# Fitting a nanobody to a glutaredoxin family protein

How can one binder satisfy a surface that mixes aromatic rings, exposed hydrocarbon and positive charge? Nonpolar groups gain from being covered, whereas charged groups give up water at a cost unless they find a partner. The target that posed this problem was a glutaredoxin family protein from Actinomycetota, and the binder was a nanobody.

Target sequence: MGDGAAPRDADARRRLRPRRAAGRGGDRHAGHLPVAEVVLYHAEGCHLCERARGVVAGLRGELGFELREVDITGDPALEAEYRQWLPVVEIDGRRRFTYYVQPDAFRRAVAQAGR

Starting nanobody: EVQLVESGGGLVQAGDSLRLSCTASGRTSDIIVTAWFRQAPGKEREFVSVILLSDGLSDYADSVRGRFSISADSAKNTVYLQMNSLKPEDTAVYYCAVILEPPGGSSYDPSFFAHWGQGTQVTVSS

Backbone model:
């Protein structure tokens, strides 16, 4: 049992994907610029998810990242992992945002990942 | 740094109402999200409700939707959870937690896990 100081589920970011899968094979100009992979986890009827999608999609043109949207509705493993935190944004396999995507923080997170 | 204090818990009967308060102090101008979680004995913590402080957009776990209502009073740095039609299964320690601007900074990830209150006990007897 956790105490009230911090939720243990917040450590889900420790399940970050190895970087071998992220972005390294998709560069077509000069062959040298990494492209951040952004994954938005969402569900049907999630109003905060709609807000977050607007922010992320609105920044895609400016930042040049790859975007995947994953609907967790009805998938037991994804529901167990993400439902309580929706929306969840991962960047290169690292959980970086939950509930709200702060635009300036998102810009910084994408810029850091592209390195 | 931010400190959070929950209050308003207690022992009530099924069907009763309670209002919980989460009052923030310290560096409160950066708070952008407040959420309530609860943890019953022997169970994992579960999400209850969340509010975006910028415009009040909110959401709820299905188990409480329609019975609980979240609201904010920015002048008092306080977020409320109004709990109506309480059931024995609502018995838990209730915690509030916050996300800070700029804790969503790209180089620092504890913003998802920023600050939590000490919890307030809600017990609903049949």
């Amino acid at each position: 049992m956790g105490d009230g100081a911090a939720p243990r589920d917040a450590d889900a970011r420790r399940r970050l994907r190895p970087r071998r899968a992220a972005g390294r094979g998709g560069d077509r100009h000069a062959g040298h610029l990494p492209v951040a992979e952004v994954v938005l986890y969402h569900a049907e009827g999630c109003h905060l998810c709609e807000r977050a999608r607007g922010v992320v999609a609105g920044l895609r043109g400016e930042l040049g990242f790859e975007l995947r949207e994953v609907d967790i509705t009805g998938d037991p493993a994804l529901e167990a992992e993400y439902r309580q935190w929706l929306p969840v944004v991962e960047i290169d396999g690292r959980r970086r945002f939950t509930y709200y995507v702060q635009p300036d923080a998102f810009r910084r997170a994408v810029a850091q990942a592209g390195r | 740094e931010v400190q959070l204090v929950e209050s308003g818990g207690g022992l009530v009967q099924a069907g009763d109402s309670l209002r919980l308060s989460c009052t923030a102090s310290g560096r409160t101008s950066d708070i952008i999200v407040t959420a309530w979680f609860r943890q019953a004995p022997g169970k994992e913590r579960e999400f209850v409700s969340v509010i975006l402080l910028s415009d009040g957009l909110s959401d709820y776990a299905d188990s409480v939707r329609g019975r609980f209502s979240i609201s904010a009073d920015s002048a008092k740095n306080t977020v409320y959870l109004q709990m109506n039609s309480l059931k024995p299964e609502d018995t838990a320690v209730y915690y509030c937690a916050v996300i800070l601007e700029p804790p969503g900074g790209s180089s620092y990830d504890p913003s998802f896990f920023a600050h939590w209150g000490q919890g307030t006990q809600v017990t609903v007897s049949s």

Numbering runs sequentially along each chain, without an antibody numbering scheme. All structures and effects on binding came from computation, not experiment.

At the start, the nanobody's CDR2 loop lay against the target's helical His47, Leu48 and Arg51. CDR1 met the target loop carrying Tyr99 and Tyr100, CDR3 covered the target strand from Arg95 to Thr98, and the framework reached the target's Gln84 and Trp85. Each design was made from the best design so far and compared with it. Mutated positions always belong to the binder.

## 1. Positions 50, 57 and 58

Val50 to Ala, Leu57 to Phe and Ser58 to Asp, all in CDR2, were together predicted to be very harmful. Val50 had rested against the target's Leu48 and Tyr99, and Leu57 against its His47, Leu48 and Arg51. The variant could not be placed reliably, leaving no new contacts to interpret.

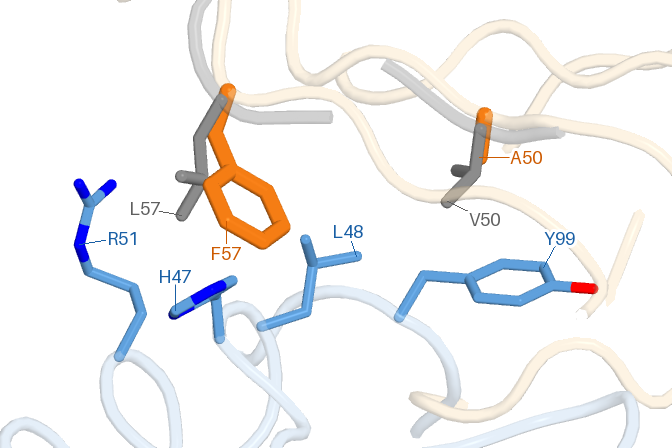
Leu57 to Phe and Val50 to Ala, overlaid on the earlier pose near His47, Leu48, Arg51 and Tyr99, with old side chains gray, new ones orange and target residues blue. These views use one predicted model apiece and draw its polar contacts as dashes; the text counts only contacts that most of the models share.

## 2. Positions 57, 104 and 107

Leu57 to Met, with Gly104 to Trp and Ser107 to Lys in CDR3, was predicted to be harmful. Met57 kept the target's Leu48 and Arg51 but lost its His47. Trp104 leaned on the target's Arg108, while Lys107 found no lasting partner. The added aromatic contact apparently did not offset the thinner coverage of the target helix.

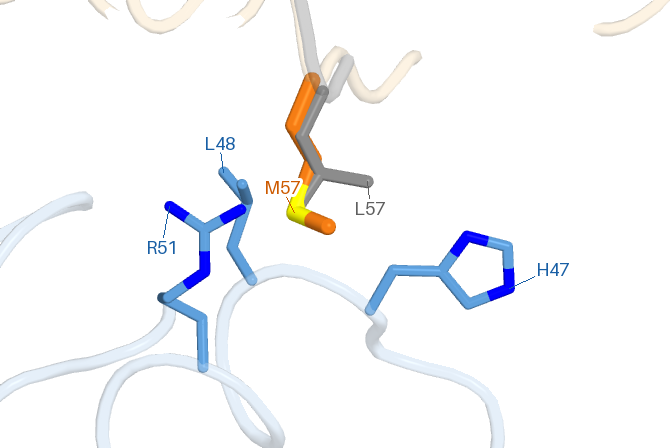
Leu57 to Met beside the target's His47, Leu48 and Arg51.

## 3. Positions 33 and 50

Val33 to Arg in CDR1, combined with Val50 to Thr, was predicted to be strongly harmful. Both valines had contacted the target's Tyr99, and no trustworthy complex emerged without them. Charge and polarity may be unwelcome beside that ring.

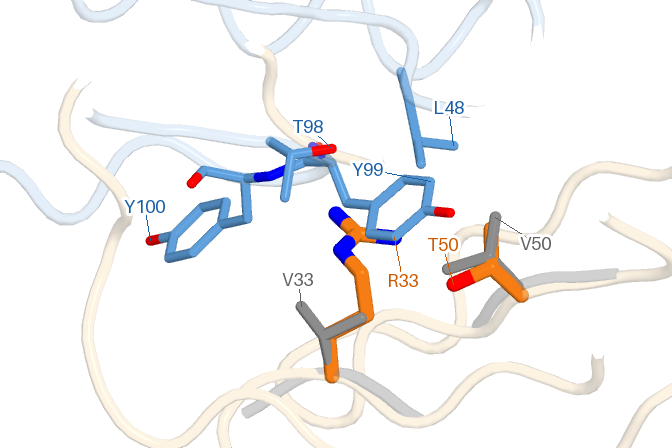
Val33 to Arg and Val50 to Thr, overlaid on the earlier pose near the target's Leu48, Thr98, Tyr99 and Tyr100.

## 4. Positions 35, 50 and 100

Ala35 to Met, Val50 to Ile and Leu100 to Tyr were also predicted to be very harmful. Met35 reached the target's Tyr99 and Ile50 kept the valine's partners, while Tyr100 in the binder's CDR3 made no stable contact. However, the nanobody moved, and its framework Phe47 lost the target's Tyr99 and a backbone hydrogen bond to its Gln84. Extra bulk may have crowded an already filled space.

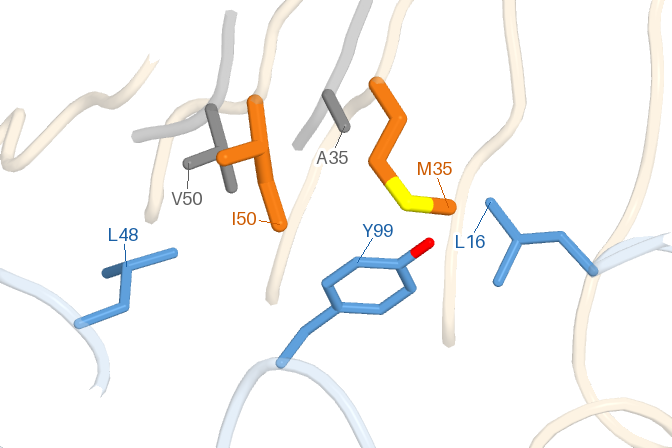
Val50 to Ile and Ala35 to Met with the target's Leu16, Leu48 and Tyr99.

## 5. Position 58

On its own, Ser58 to Tyr was predicted to be harmful. Both side chains merely grazed the target's Leu48, so local contacts did not explain the result. The binder did reposition, drawing its Phe112 away from the target's Arg95 and Arg96.

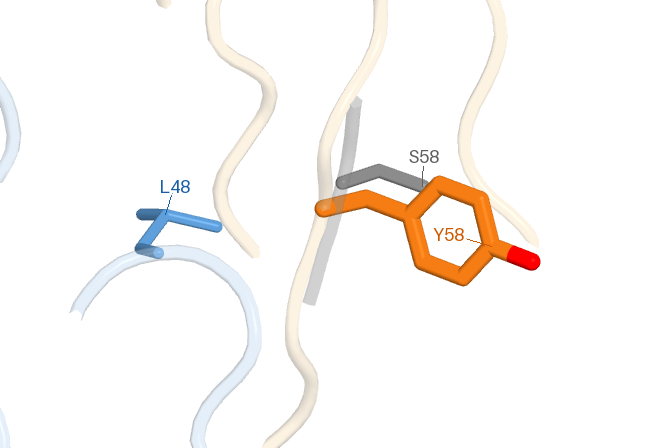
Ser58 to Tyr beside the target's Leu48.

## 6. Positions 57 and 112

The pairing of Leu57 to Gln and Phe112 to Asn was predicted to be severely harmful, and gave no dependable binding arrangement. Phe112 in CDR3 had covered the target strand from Arg95 to Thr98, a surface that a small amide probably could not replace. The mutations' effects could not be separated, and the starting nanobody remained the best design so far.

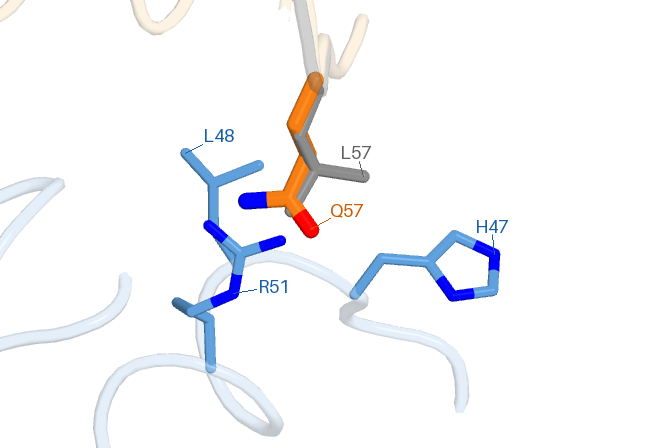
Leu57 to Gln, overlaid on the earlier pose near the target's His47, Leu48 and Arg51.

## 7. Positions 57, 58 and 107

Leu57 to Asp, Ser58 to Arg and Ser107 to Asp were together predicted to be helpful. Where leucine had offered only nonpolar contact, Asp57 formed a hydrogen bond to the target's His47 and a salt bridge to its Arg51. Asp107, unlike the unengaged serine, paired with the target's Arg94 and Arg96, while Arg58 only brushed its His47. Complementary charge plausibly explained the gain, and all three mutations were carried forward.

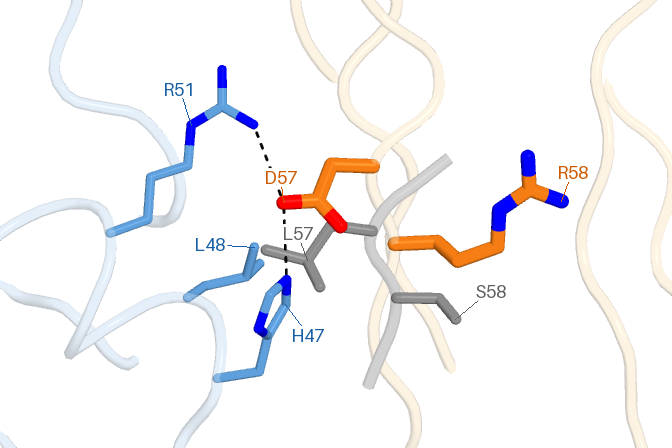
Leu57 to Asp and Ser58 to Arg with the target's His47, Leu48 and Arg51.

## 8. Positions 58 and 107

Arg58 to Ala, with Asp107 back to Ser, was predicted to be helpful and became the best design so far. The salt bridges to the target's Arg94 and Arg96 disappeared, and Ala58 made only glancing contacts. As the binder resettled, however, its Asp59 gained a hydrogen bond to the backbone of the target's Leu48. The lost salt bridges were thus dispensable in this combination, which pointed to Asp57 as the likely lasting contribution from design 7.

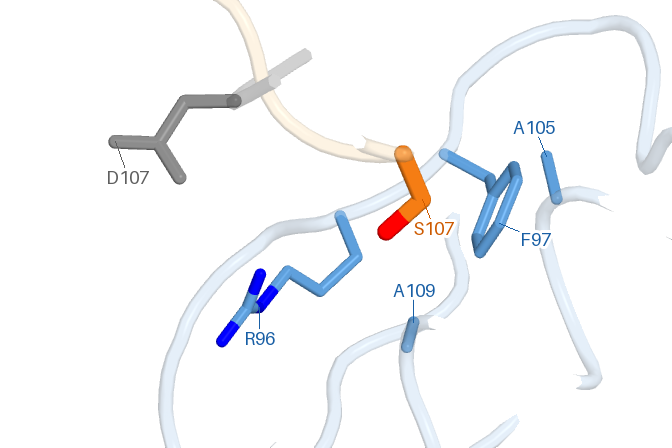
Asp107 to Ser near the target's Arg96, Phe97, Ala105 and Ala109, with the old binder overlaid on the new pose.

## 9. Positions 52, 101 and 113

Leu52 to Asp, Glu101 to Ser and Phe113 to Val were predicted to be highly harmful as a set. Leu52 in CDR2 had spanned the target's Leu48, Arg51 and Tyr100. In CDR3, Glu101 had hydrogen-bonded to the target's Gln102, and Phe113 had sat against its Trp85 and Tyr99. No credible complex was obtained, perhaps because so much nonpolar surface was removed at once.

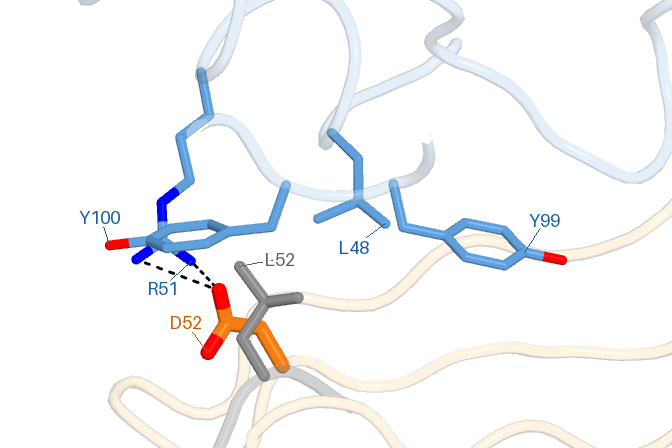
Leu52 to Asp with the target's Leu48, Arg51, Tyr99 and Tyr100.

## 10. Position 54

The single CDR2 mutation Ser54 to Glu was predicted to be helpful and was kept. Serine had scarcely reached the target's Arg51 and Tyr100, whereas glutamate lay against that tyrosine and hydrogen-bonded to it. The longer side chain seemed to supply both reach and a suitable acceptor.

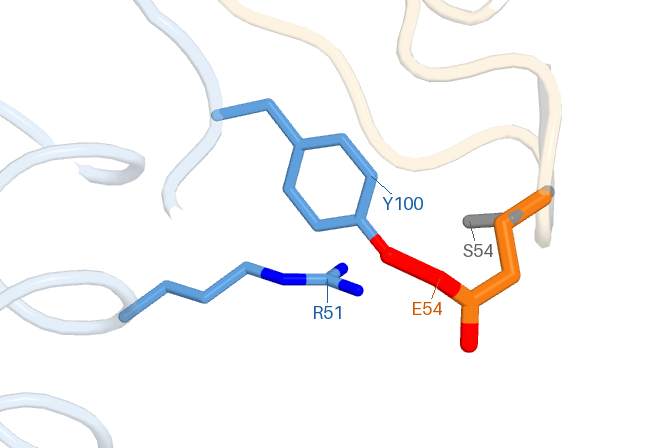
Ser54 to Glu beside the target's Arg51 and Tyr100.

## 11. Positions 54 and 105

Glu54 to Tyr, with Gly105 to Tyr in CDR3, was predicted to be very harmful. Tyr54 lost the hydrogen bond to the target's Tyr100. Tyr105 rested on the target's Arg108, replacing a hydrogen bond from the glycine backbone. The binder's Asp59 also lost its bonds to the backbone of the target's His47 and Leu48. Aromatic bulk appeared a poor substitute for these polar interactions.

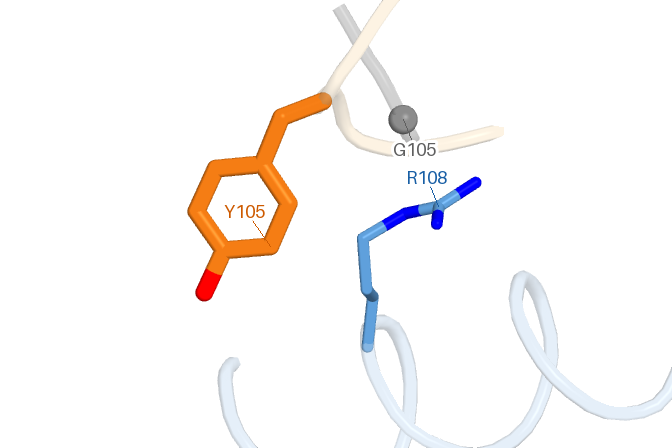
Gly105 to Tyr near the target's Arg108, with the old binder overlaid on the new pose.

## 12. Position 55

Asp55 to Ile, alone in CDR2, was predicted to be harmful. Isoleucine still touched the target's Arg51 but could not form aspartate's salt bridge. The binder moved, and its Leu52 lost that arginine too. This suggested that the target's Arg51 needed an opposite charge here, beyond simple coverage.

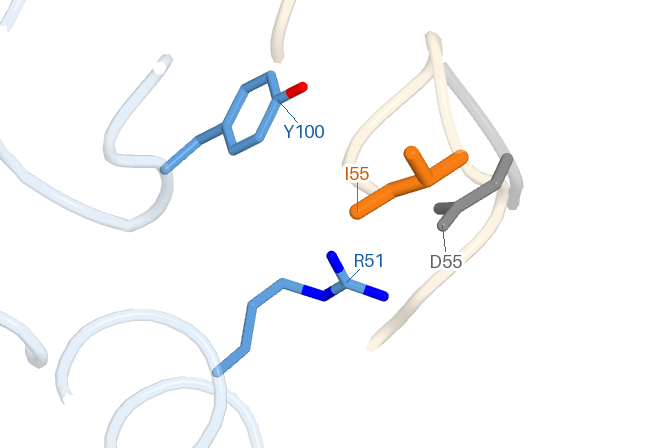
Asp55 to Ile near the target's Arg51 and Tyr100, with the old binder overlaid on the new pose.

## 13. Positions 33 and 110

Val33 to Met and Pro110 to Asp were jointly predicted to be strongly harmful. Met33 retained the target's Tyr99 and Tyr100, while Asp110 in CDR3 lost proline's faint contact with its Arg95. The complex rearranged, adding some polar contacts but pulling the binder's Leu52 off the target's Leu48 and Arg51. Either a longer side chain or a less rigid loop could have been responsible.

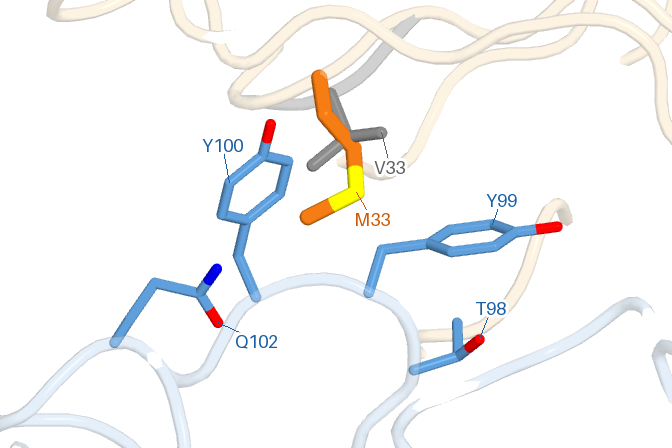
Val33 to Met near the target's Thr98, Tyr99, Tyr100 and Gln102, with the old binder overlaid on the new pose.

## 14. Positions 32, 59 and 108

Together, Ile32 to Gly, Asp59 to Lys and Tyr108 to Phe were predicted to be severely harmful. Glycine gave up most of CDR1 Ile32's contact with the target's Tyr100 and Gln102. Lys59 bonded to the target backbone at Arg83 and Leu86 instead of His47 and Leu48, as expected when a donor replaces an acceptor. In CDR3, Tyr108 had touched the target's Phe97 and hydrogen-bonded to its backbone at Arg96 and Tyr100, but Phe108 held none of these. Any of these losses could have contributed.

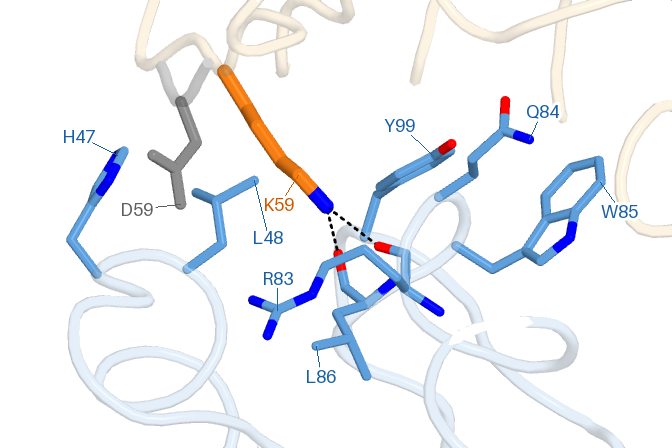
Asp59 to Lys with the target's His47, Leu48, Arg83, Gln84, Trp85, Leu86 and Tyr99.

## 15. Positions 57, 59 and 99

Asp57 to Tyr, Asp59 to Glu and Ile99 to Leu were predicted to be very harmful. The binder shifted, leaving Tyr57 and Glu59 against the target's Leu48 without the aspartates' hydrogen bonds or the salt bridge to its Arg51. Leu99 in CDR3 lost isoleucine's contact with the target's Tyr99. Glu59 kept the charge but not the bonds, hinting that length mattered too.

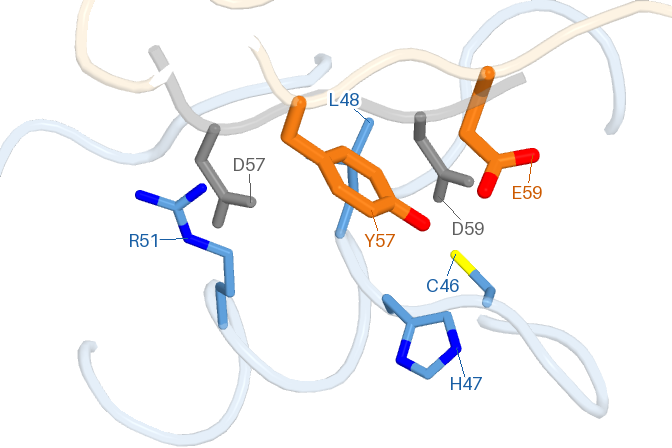
Asp57 to Tyr and Asp59 to Glu with the target's Cys46, His47, Leu48 and Arg51.

## What the predictions favor

The best overall was design 10, which differed from the start by Ser54 to Glu, Leu57 to Asp and Ser58 to Ala. It was predicted to bind far better, with a confidently modelled interface.

Final nanobody: EVQLVESGGGLVQAGDSLRLSCTASGRTSDIIVTAWFRQAPGKEREFVSVILLEDGDADYADSVRGRFSISADSAKNTVYLQMNSLKPEDTAVYYCAVILEPPGGSSYDPSFFAHWGQGTQVTVSS

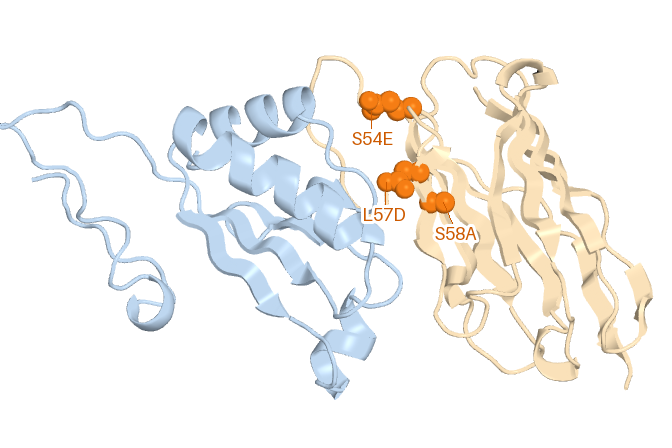
The final complex, with the target pale blue, the binder pale orange and side chains that differ from the start as orange spheres.

The predictions favored an acidic CDR2: Asp55 and Asp57 for the target's Arg51, Asp59 for its backbone at His47 and Leu48, and Glu54 for its Tyr100. Single mutations directly supported the choices at positions 54 and 55.

Beside these charges, the binder's Ile32, Val33, Val50, Leu52, Ile99 and Phe113 provided nonpolar cover for the target's Tyr99 and Tyr100. Its Tyr108 held the target strand, and framework residues Phe37, Arg45 and Phe47 met the target's Gln84 and Trp85.

The changes to avoid were removing the CDR2 carboxylates, placing tyrosine at binder position 58, and altering the size or polarity of the side chains around the target's tyrosines. That last caution rested on combined mutations, so it applied to the patch more firmly than to any one position.